# Substitutions in a nanobody against an EthD family reductase

The surface this nanobody covers on its target, an EthD family reductase from Comamonadaceae, is mostly a glycine-rich loop, together with the start of a helix and a neighbouring patch of strand.

Target sequence: MIKLSVLYPNVPGGRFDLDYYRRHHLALLKARLGDACKGYVVCAGVSGLERDSAAPYVATCELLFDSREAFEQAFLPHGPAFRADHPNYTDIAPVRMVSEVVG

Starting nanobody: QVQLQESGGGLVQAGGSLRLSCAASGSISSNYYMGWYRQAPGKQRELVAVIGGNGANYADSVKGRFTISRDNAKNTVYLQMDSLRPEDTAVYYCNARHPLRSSEDYWGQGTQVTVSS

A model of the two together, with the target as the first chain:
């Protein structure tokens, strides 16, 4: 099982329109990925673990696929469309990572 | 609701220093960004400095001369302004804003900074 993590760093002055993301960007993801994406987890950062610490990310999105091939076939062709929507909800450059689920 | 009160503005000669303070009434968590904007006559309001998340950011025109800092225990943000120039003359506004919740965007009334040559 493959996971794509898209992490939006908590940078000074950054903006992330969570309402647009939930209503429009997530809908775009679901429309393009269909049944190939087996799970969607979208989180708003609450805090770091230390007392009074800021969350390291203001928002995160994680997507699950059955295999590397499933991810490459379903996600990569739509990358341009997903990136084109980026300015509509944030000015934060995300950190992206593809991981294998091992637990 | 959050209310912001600026202080520390005034008249200063070029090359001088001022320290602006902005006290917030109400609860401001560490997730809020606090910052300073300024507006000169006939110009649009522009960002000066913002602090929050994991650091601070500055407009290029003030880097090396201005320093933003924050005391979370006092709900107060400061702007130390050194090496002041006549072009720094403006009304300075304190801002507190949540990065995710656009309805939580608060402004002070402004404090005048005038730098004479």

All structures and binding outcomes here come from computer modelling, not measurement. Residues are numbered sequentially along each chain, without an antibody numbering scheme. Each variant is made from the baseline, the best design up to that point, and compared with it.

## Y33G+G52F

The binder's Tyr33, in CDR1, lies across target Pro12, Gly13 and Gly14 and hydrogen-bonds to Asn10 and the Val11 backbone. Its Gly52, in CDR2, grazes target Pro12. Does predicted binding survive Y33G+G52F intact?

No, it weakens sharply, and no reliable complex emerges. Removing a well-connected ring could be responsible, as could adding one where there was no side chain.

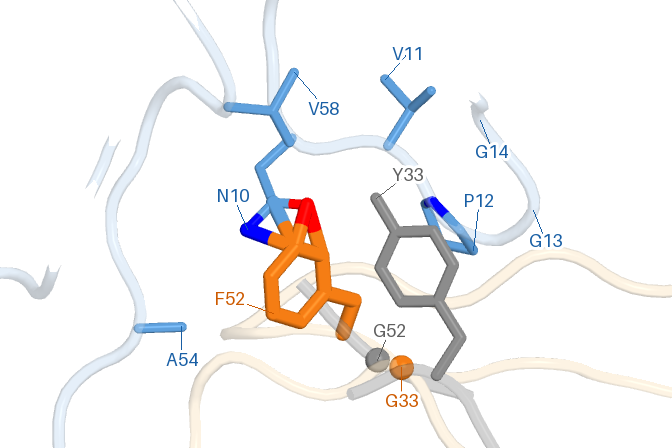
Y33G+G52F near target Asn10 to Gly14, with old side chains gray, new ones orange and target residues blue. Dashes in these pictures mark polar contacts in a single prediction; the text goes by what most predictions agree on, which may be fewer bonds.

## P99R+D105E

In CDR3, Pro99 rests on target Val58 and shares a backbone hydrogen bond with Phe16, while Asp105 has no lasting contact. Is this variant a predicted upgrade or downgrade?

An upgrade, and it becomes the baseline. Arg99 still meets target Val58 and bonds to the Gly45 backbone; Glu105 makes no steady contact. Binder Leu100 gains a backbone bond with target Leu18 but leaves Ala44, and binder Asn31 loses its bond to target Val46. CDR3 may be settling more favorably, though neither substitution can be credited alone.

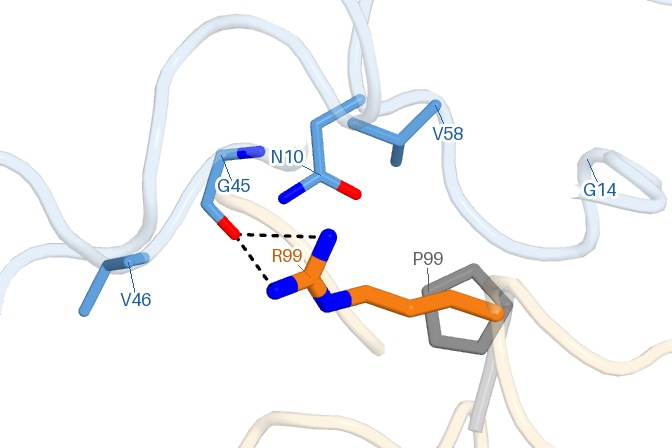
P99R with target Gly45, Val46 and Val58.

## S102A

Ser102, in CDR3, sits against target Arg15. Can the S102A variant out-bind the baseline in the model?

No, it roughly ties and is not kept. Alanine leans on Arg15 too, suggesting that the serine hydroxyl adds little.

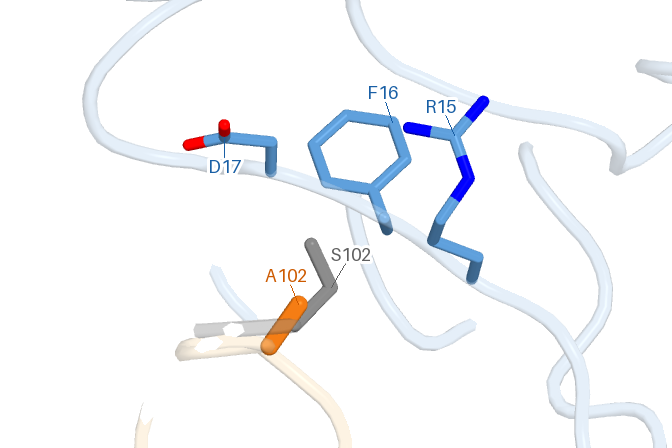
S102A with target Arg15, Phe16 and Asp17.

## Y32D+G53S+S102A

The binder's Tyr32 in CDR1 has no stable contact, Gly53 in CDR2 brushes target Asn10 and Ala54, and Ser102 meets target Arg15. Would this trio be a predicted gain or loss?

A gain, and all three carry forward. Asp32 makes no steady contact, Ser53 skims target Ala54, and Ala102 adds a backbone bond with target Phe16. Binder Tyr33 bonds to the target's Gly13 backbone, giving up its Asn10 bond and some packing. New bonds also join binder Tyr37 to target Arg15 and binder Asn54 to the target's Asn10 backbone. Since S102A alone was neutral, the benefit probably needs at least one of the other substitutions.

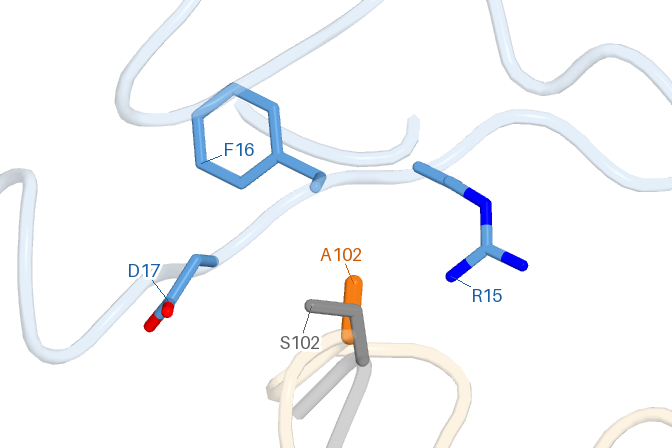
S102A, from the triple variant, beside target Arg15 to Asp17.

## Y33N+N54I+R101I

Binder Tyr33 now bonds to the backbone of target Val11 and Gly13, and CDR2's Asn54 to target Asn10 and Val11. CDR3's Arg101 touches target Asp19 and pairs backbones with Phe16. Would you expect these substitutions to loosen the binder's hold?

Yes, the modelled hold loosens. Asn33 keeps only the Gly13 bond, Ile54 lies against target Asn10 and Ala54 without hydrogen bonds, and Ile101 loses steady contact. Fresh contacts elsewhere, including binder Ser53 to target Asn10, apparently cannot repay these losses.

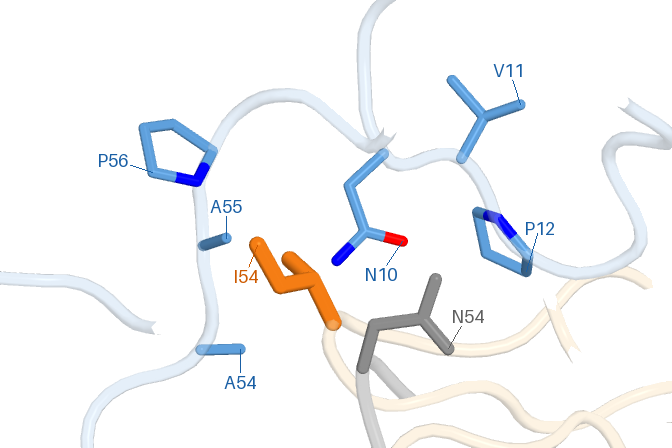
N54I among target Asn10, Val11, Pro12 and Ala54.

## V50N+N57S+R99G

In CDR2, Val50 sits against target Gly13 and Asn57 against Pro12. Binder Arg99 now only skims target Phe16, Gly45 and Val58. Does binding come through intact in the prediction?

No, it weakens greatly, with no dependable pose. Poorer packing on the target loop or a floppier CDR3 could each contribute.

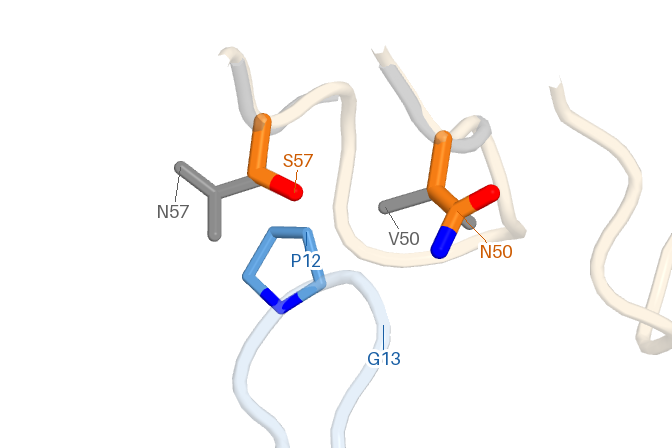
N57S and V50N near target Pro12 and Gly13, overlaid on the earlier design's pose.

## L100A+E105P

CDR3's Leu100 shares a backbone bond with target Leu18, and in this baseline Glu105 forms a salt bridge with target Arg15. For modelled binding, is this an upgrade or a downgrade?

A steep downgrade, leaving no credible complex. Proline cannot make the salt bridge and restricts the backbone, while alanine offers less hydrophobic surface. Either might unsettle CDR3.

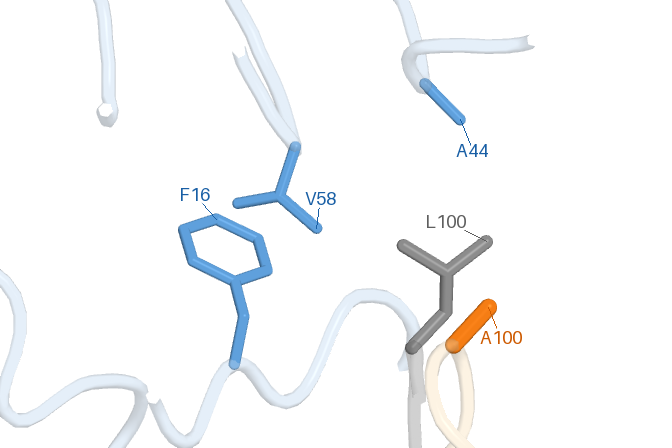
L100A near target Phe16, Ala44 and Val58, overlaid on the earlier design's pose.

## Y33F+N54F+R99G

Binder Tyr33 and Asn54 both hydrogen-bond to the target loop and flank its Pro12; Arg99 makes only glancing contacts. Is this variant predicted to out-bind the baseline?

No, it falls far short and finds no convincing pose. Phenylalanine side chains cannot make those hydrogen bonds, a plausible cause, but R99G clouds the interpretation.

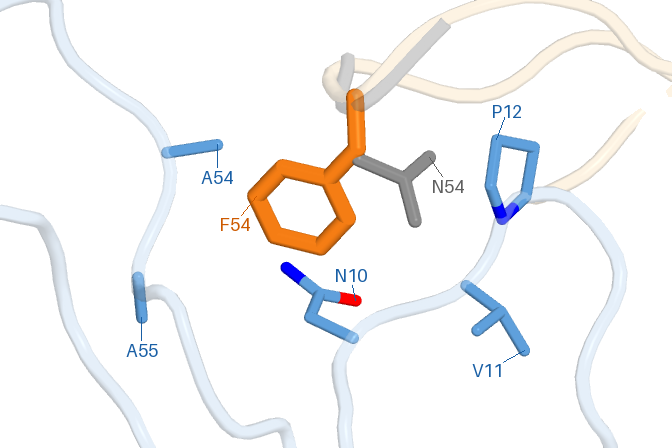
N54F near target Asn10, Val11 and Pro12, overlaid on the earlier design's pose.

## R99L

Here only binder Arg99 changes, with its light contacts to target Phe16, Gly45 and Val58. Would leucine be a computed gain or loss?

A large loss, with no trustworthy pose. Such faint contacts do not explain it, especially as proline supported a complex in the starting design.

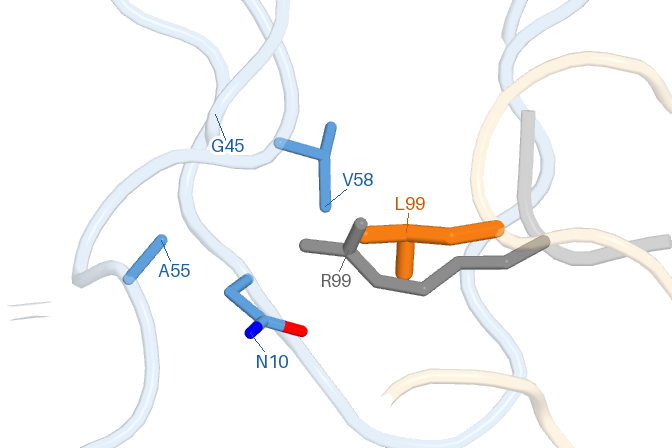
R99L with target Gly45 and Val58.

## S103H

Ser103, in CDR3, just reaches target Asp17. Would you expect histidine to loosen the hold?

No, it is predicted to tighten it, and S103H joins the baseline. His103 hydrogen-bonds to target Asp17 and lies against both Asp17 and Asp19. Its longer, polar side chain probably suits an acidic patch that serine could hardly reach.

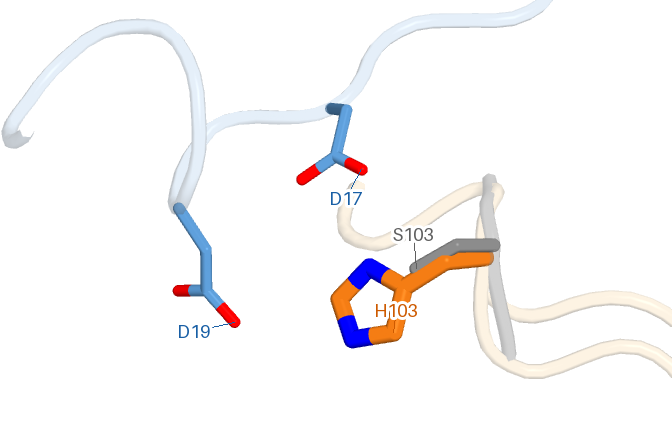
S103H with target Asp17 and Asp19.

## Y33L+N57P

Binder Tyr33 covers target Pro12 and Gly13 and bonds to the loop backbone, while Asn57 also touches Pro12. Does modelled binding survive this pair intact?

No, it drops steeply, and the binder cannot be placed reliably. Leucine lacks tyrosine's flat ring and hydroxyl, and proline may distort CDR2.

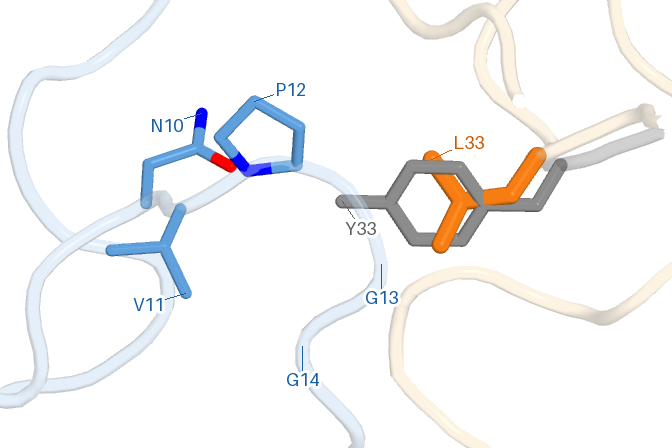
Y33L beside target Asn10 to Gly14.

## R97W

CDR3's Arg97 bonds to the backbone of target Gly13 and Gly14 and lies against Arg15, despite their shared positive charge. Is tryptophan a predicted upgrade or downgrade?

A marked downgrade. Trp97 rests on target Gly13 and Arg15 but makes neither hydrogen bond. The binder shifts, and its Tyr33 also loses the bond to Gly13. Those backbone bonds seem to matter more than relieving charge repulsion.

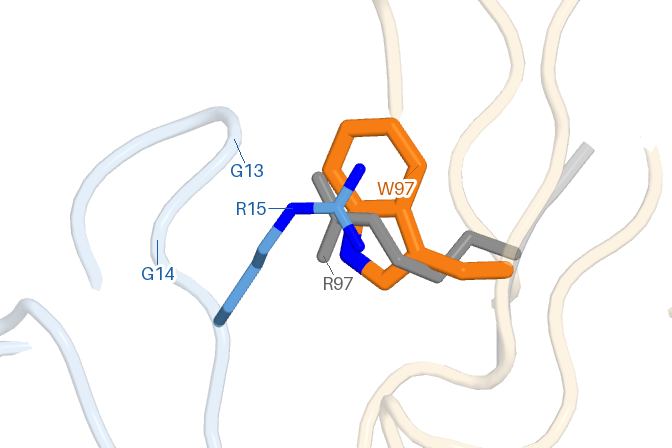
R97W with target Gly13, Gly14 and Arg15.

## Y33L+V50A

Binder Tyr33 and Val50 both press on target Gly13, with Tyr33 also bonding to the loop backbone. Can this variant beat the baseline's computed binding?

No, it falls well behind, without a reliable pose. Two smaller side chains may leave the glycine poorly covered. Y33L is common to two large losses, though never tested alone.

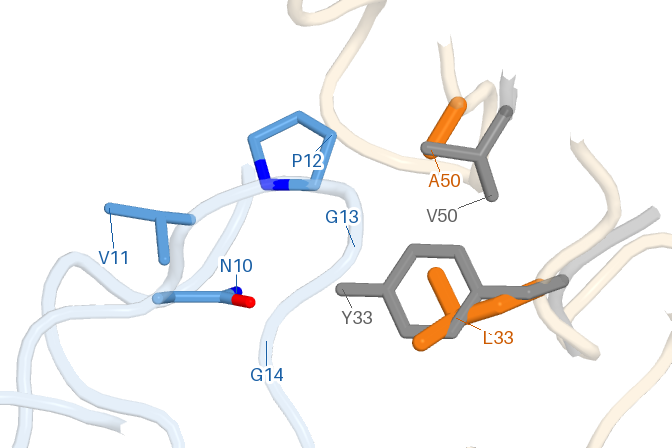
Y33L+V50A beside target Asn10 to Gly14.

## Y33R+N54F+R97M

Together, binder Tyr33, Asn54 and Arg97 hydrogen-bond to the target backbone at Asn10, Val11, Gly13 and Gly14. Would replacing all three be a predicted gain or loss?

A heavy loss, and no convincing complex forms. Phenylalanine and methionine lack side-chain donors, and flexible arginine may be a poor stand-in for the tyrosine ring.

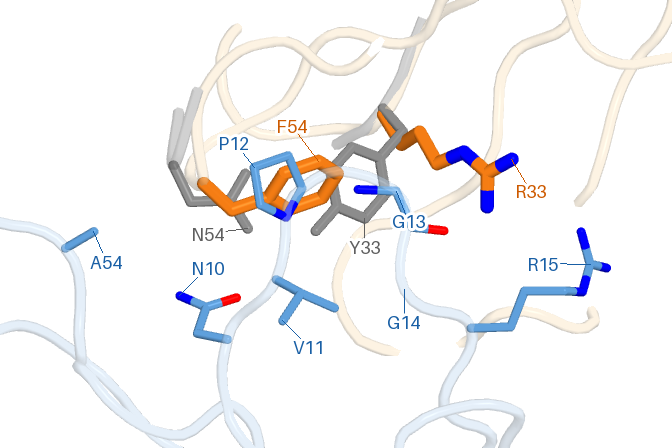
N54F and Y33R near target Asn10 to Arg15, overlaid on the earlier design's pose.

## G55S+R101L+A102V

CDR2's Gly55 brushes target Pro12. In CDR3, Arg101 meets target Asp19, and Ala102 touches Arg15 and pairs backbones with Phe16. Would you expect this set to loosen the hold?

Yes, the predicted hold loosens greatly, leaving no dependable pose. Leucine removes a positive charge beside Asp19, while serine and branched valine may crowd tight positions.

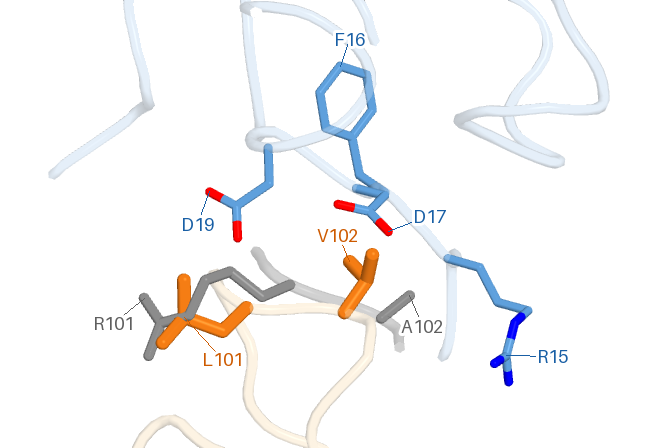
A102V and R101L near target Arg15, Phe16 and Asp19, overlaid on the earlier design's pose.

## R97Y+R101K+H103Y

Binder Arg97 bonds to target Gly13 and Gly14, Arg101 touches Asp19, and His103 bonds to Asp17 while touching Asp19. Does predicted binding remain intact?

No, it weakens substantially and the pose moves. Tyr97 retains the Gly13 bond but not the Gly14 one, Lys101 only grazes target Phe16, and Tyr103 touches Asp17 without bonding. Binder Tyr33 and Asn54 lose bonds to the target backbone too, suggesting that the disturbance spreads beyond CDR3.

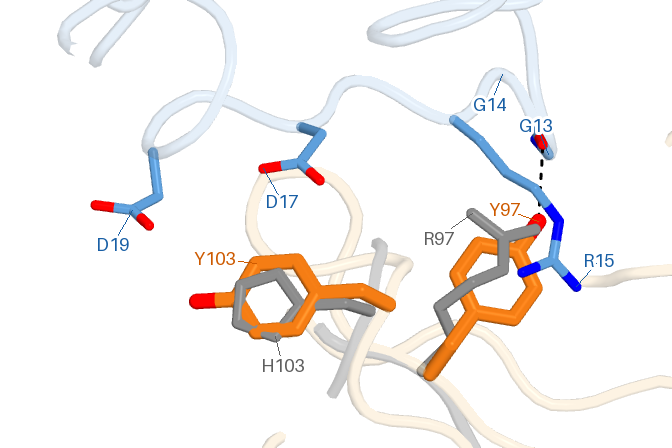
R97Y and H103Y with target Gly13 to Arg15, Asp17 and Asp19.

## R97E

This substitution reverses the charge of binder Arg97, which bonds to the target's Gly13 and Gly14 backbone beside positive Arg15. Is it an upgrade or a downgrade in the model?

A severe downgrade, with no credible pose. Glutamate could attract Arg15, but it cannot donate hydrogen bonds to backbone carbonyls, which is probably arginine's more important role.

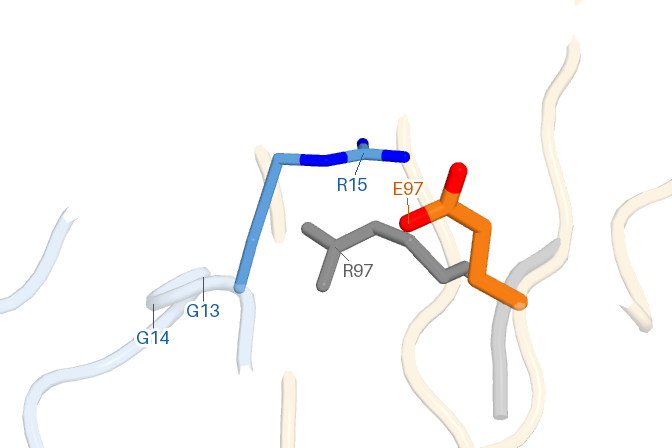
R97E near target Gly13 to Arg15, overlaid on the earlier design's pose.

## Y33S+V50E+R97W

Binder Tyr33, Val50 and Arg97 all converge on target Gly13. Can this variant out-bind the baseline in the prediction?

No, it falls far short and has no reliable placement. R97W was already damaging alone; losing the tyrosine ring and placing a charge against the loop may add to that.

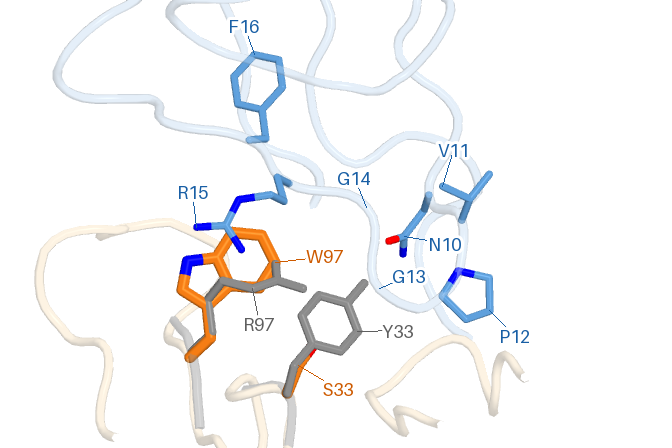
R97W and Y33S near target Asn10 to Phe16, overlaid on the earlier design's pose.

## What this target wants from a binder

The best design carries Y32D+G53S+P99R+S102A+S103H+D105E. It has a confidently modelled interface and is predicted to bind far better than the starting nanobody.

Final nanobody: QVQLQESGGGLVQAGGSLRLSCAASGSISSNDYMGWYRQAPGKQRELVAVIGSNGANYADSVKGRFTISRDNAKNTVYLQMDSLRPEDTAVYYCNARHRLRAHEEYWGQGTQVTVSS

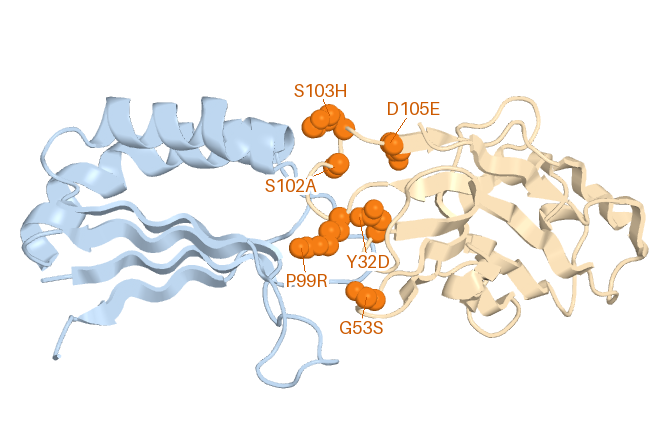
The whole final complex, with the target pale blue, the binder pale orange and side chains that differ from the start as orange spheres.

The predictions favor side chains that hydrogen-bond to the exposed backbone of the target's Asn10 to Gly14 loop. The binder supplies a hydroxyl-bearing ring at Tyr33, a small amide at Asn54 and a long donor at Arg97, while Val50 and Asn57 add packing. Evidence is firmest for Arg97, since the others were changed only in combinations.

Further along CDR3, the model favors Leu100 and a small residue such as Ala102 pairing backbones with target Leu18 and Phe16. Binder Arg99 reaches the target's Gly45 backbone in the final complex, and Leu100 touches its Ala44. The target's charged residues are met by polar partners: His103 at Asp17 and Asp19, Arg101 at Asp19, and Glu105 at Arg15.

The predictions argue against trading the loop's hydrogen-bond partners for hydrophobic bulk, putting an aromatic or acidic residue at binder position 97, or using leucine at 99. Neither a nearby like charge nor a light contact is enough to mark a residue as safe to replace.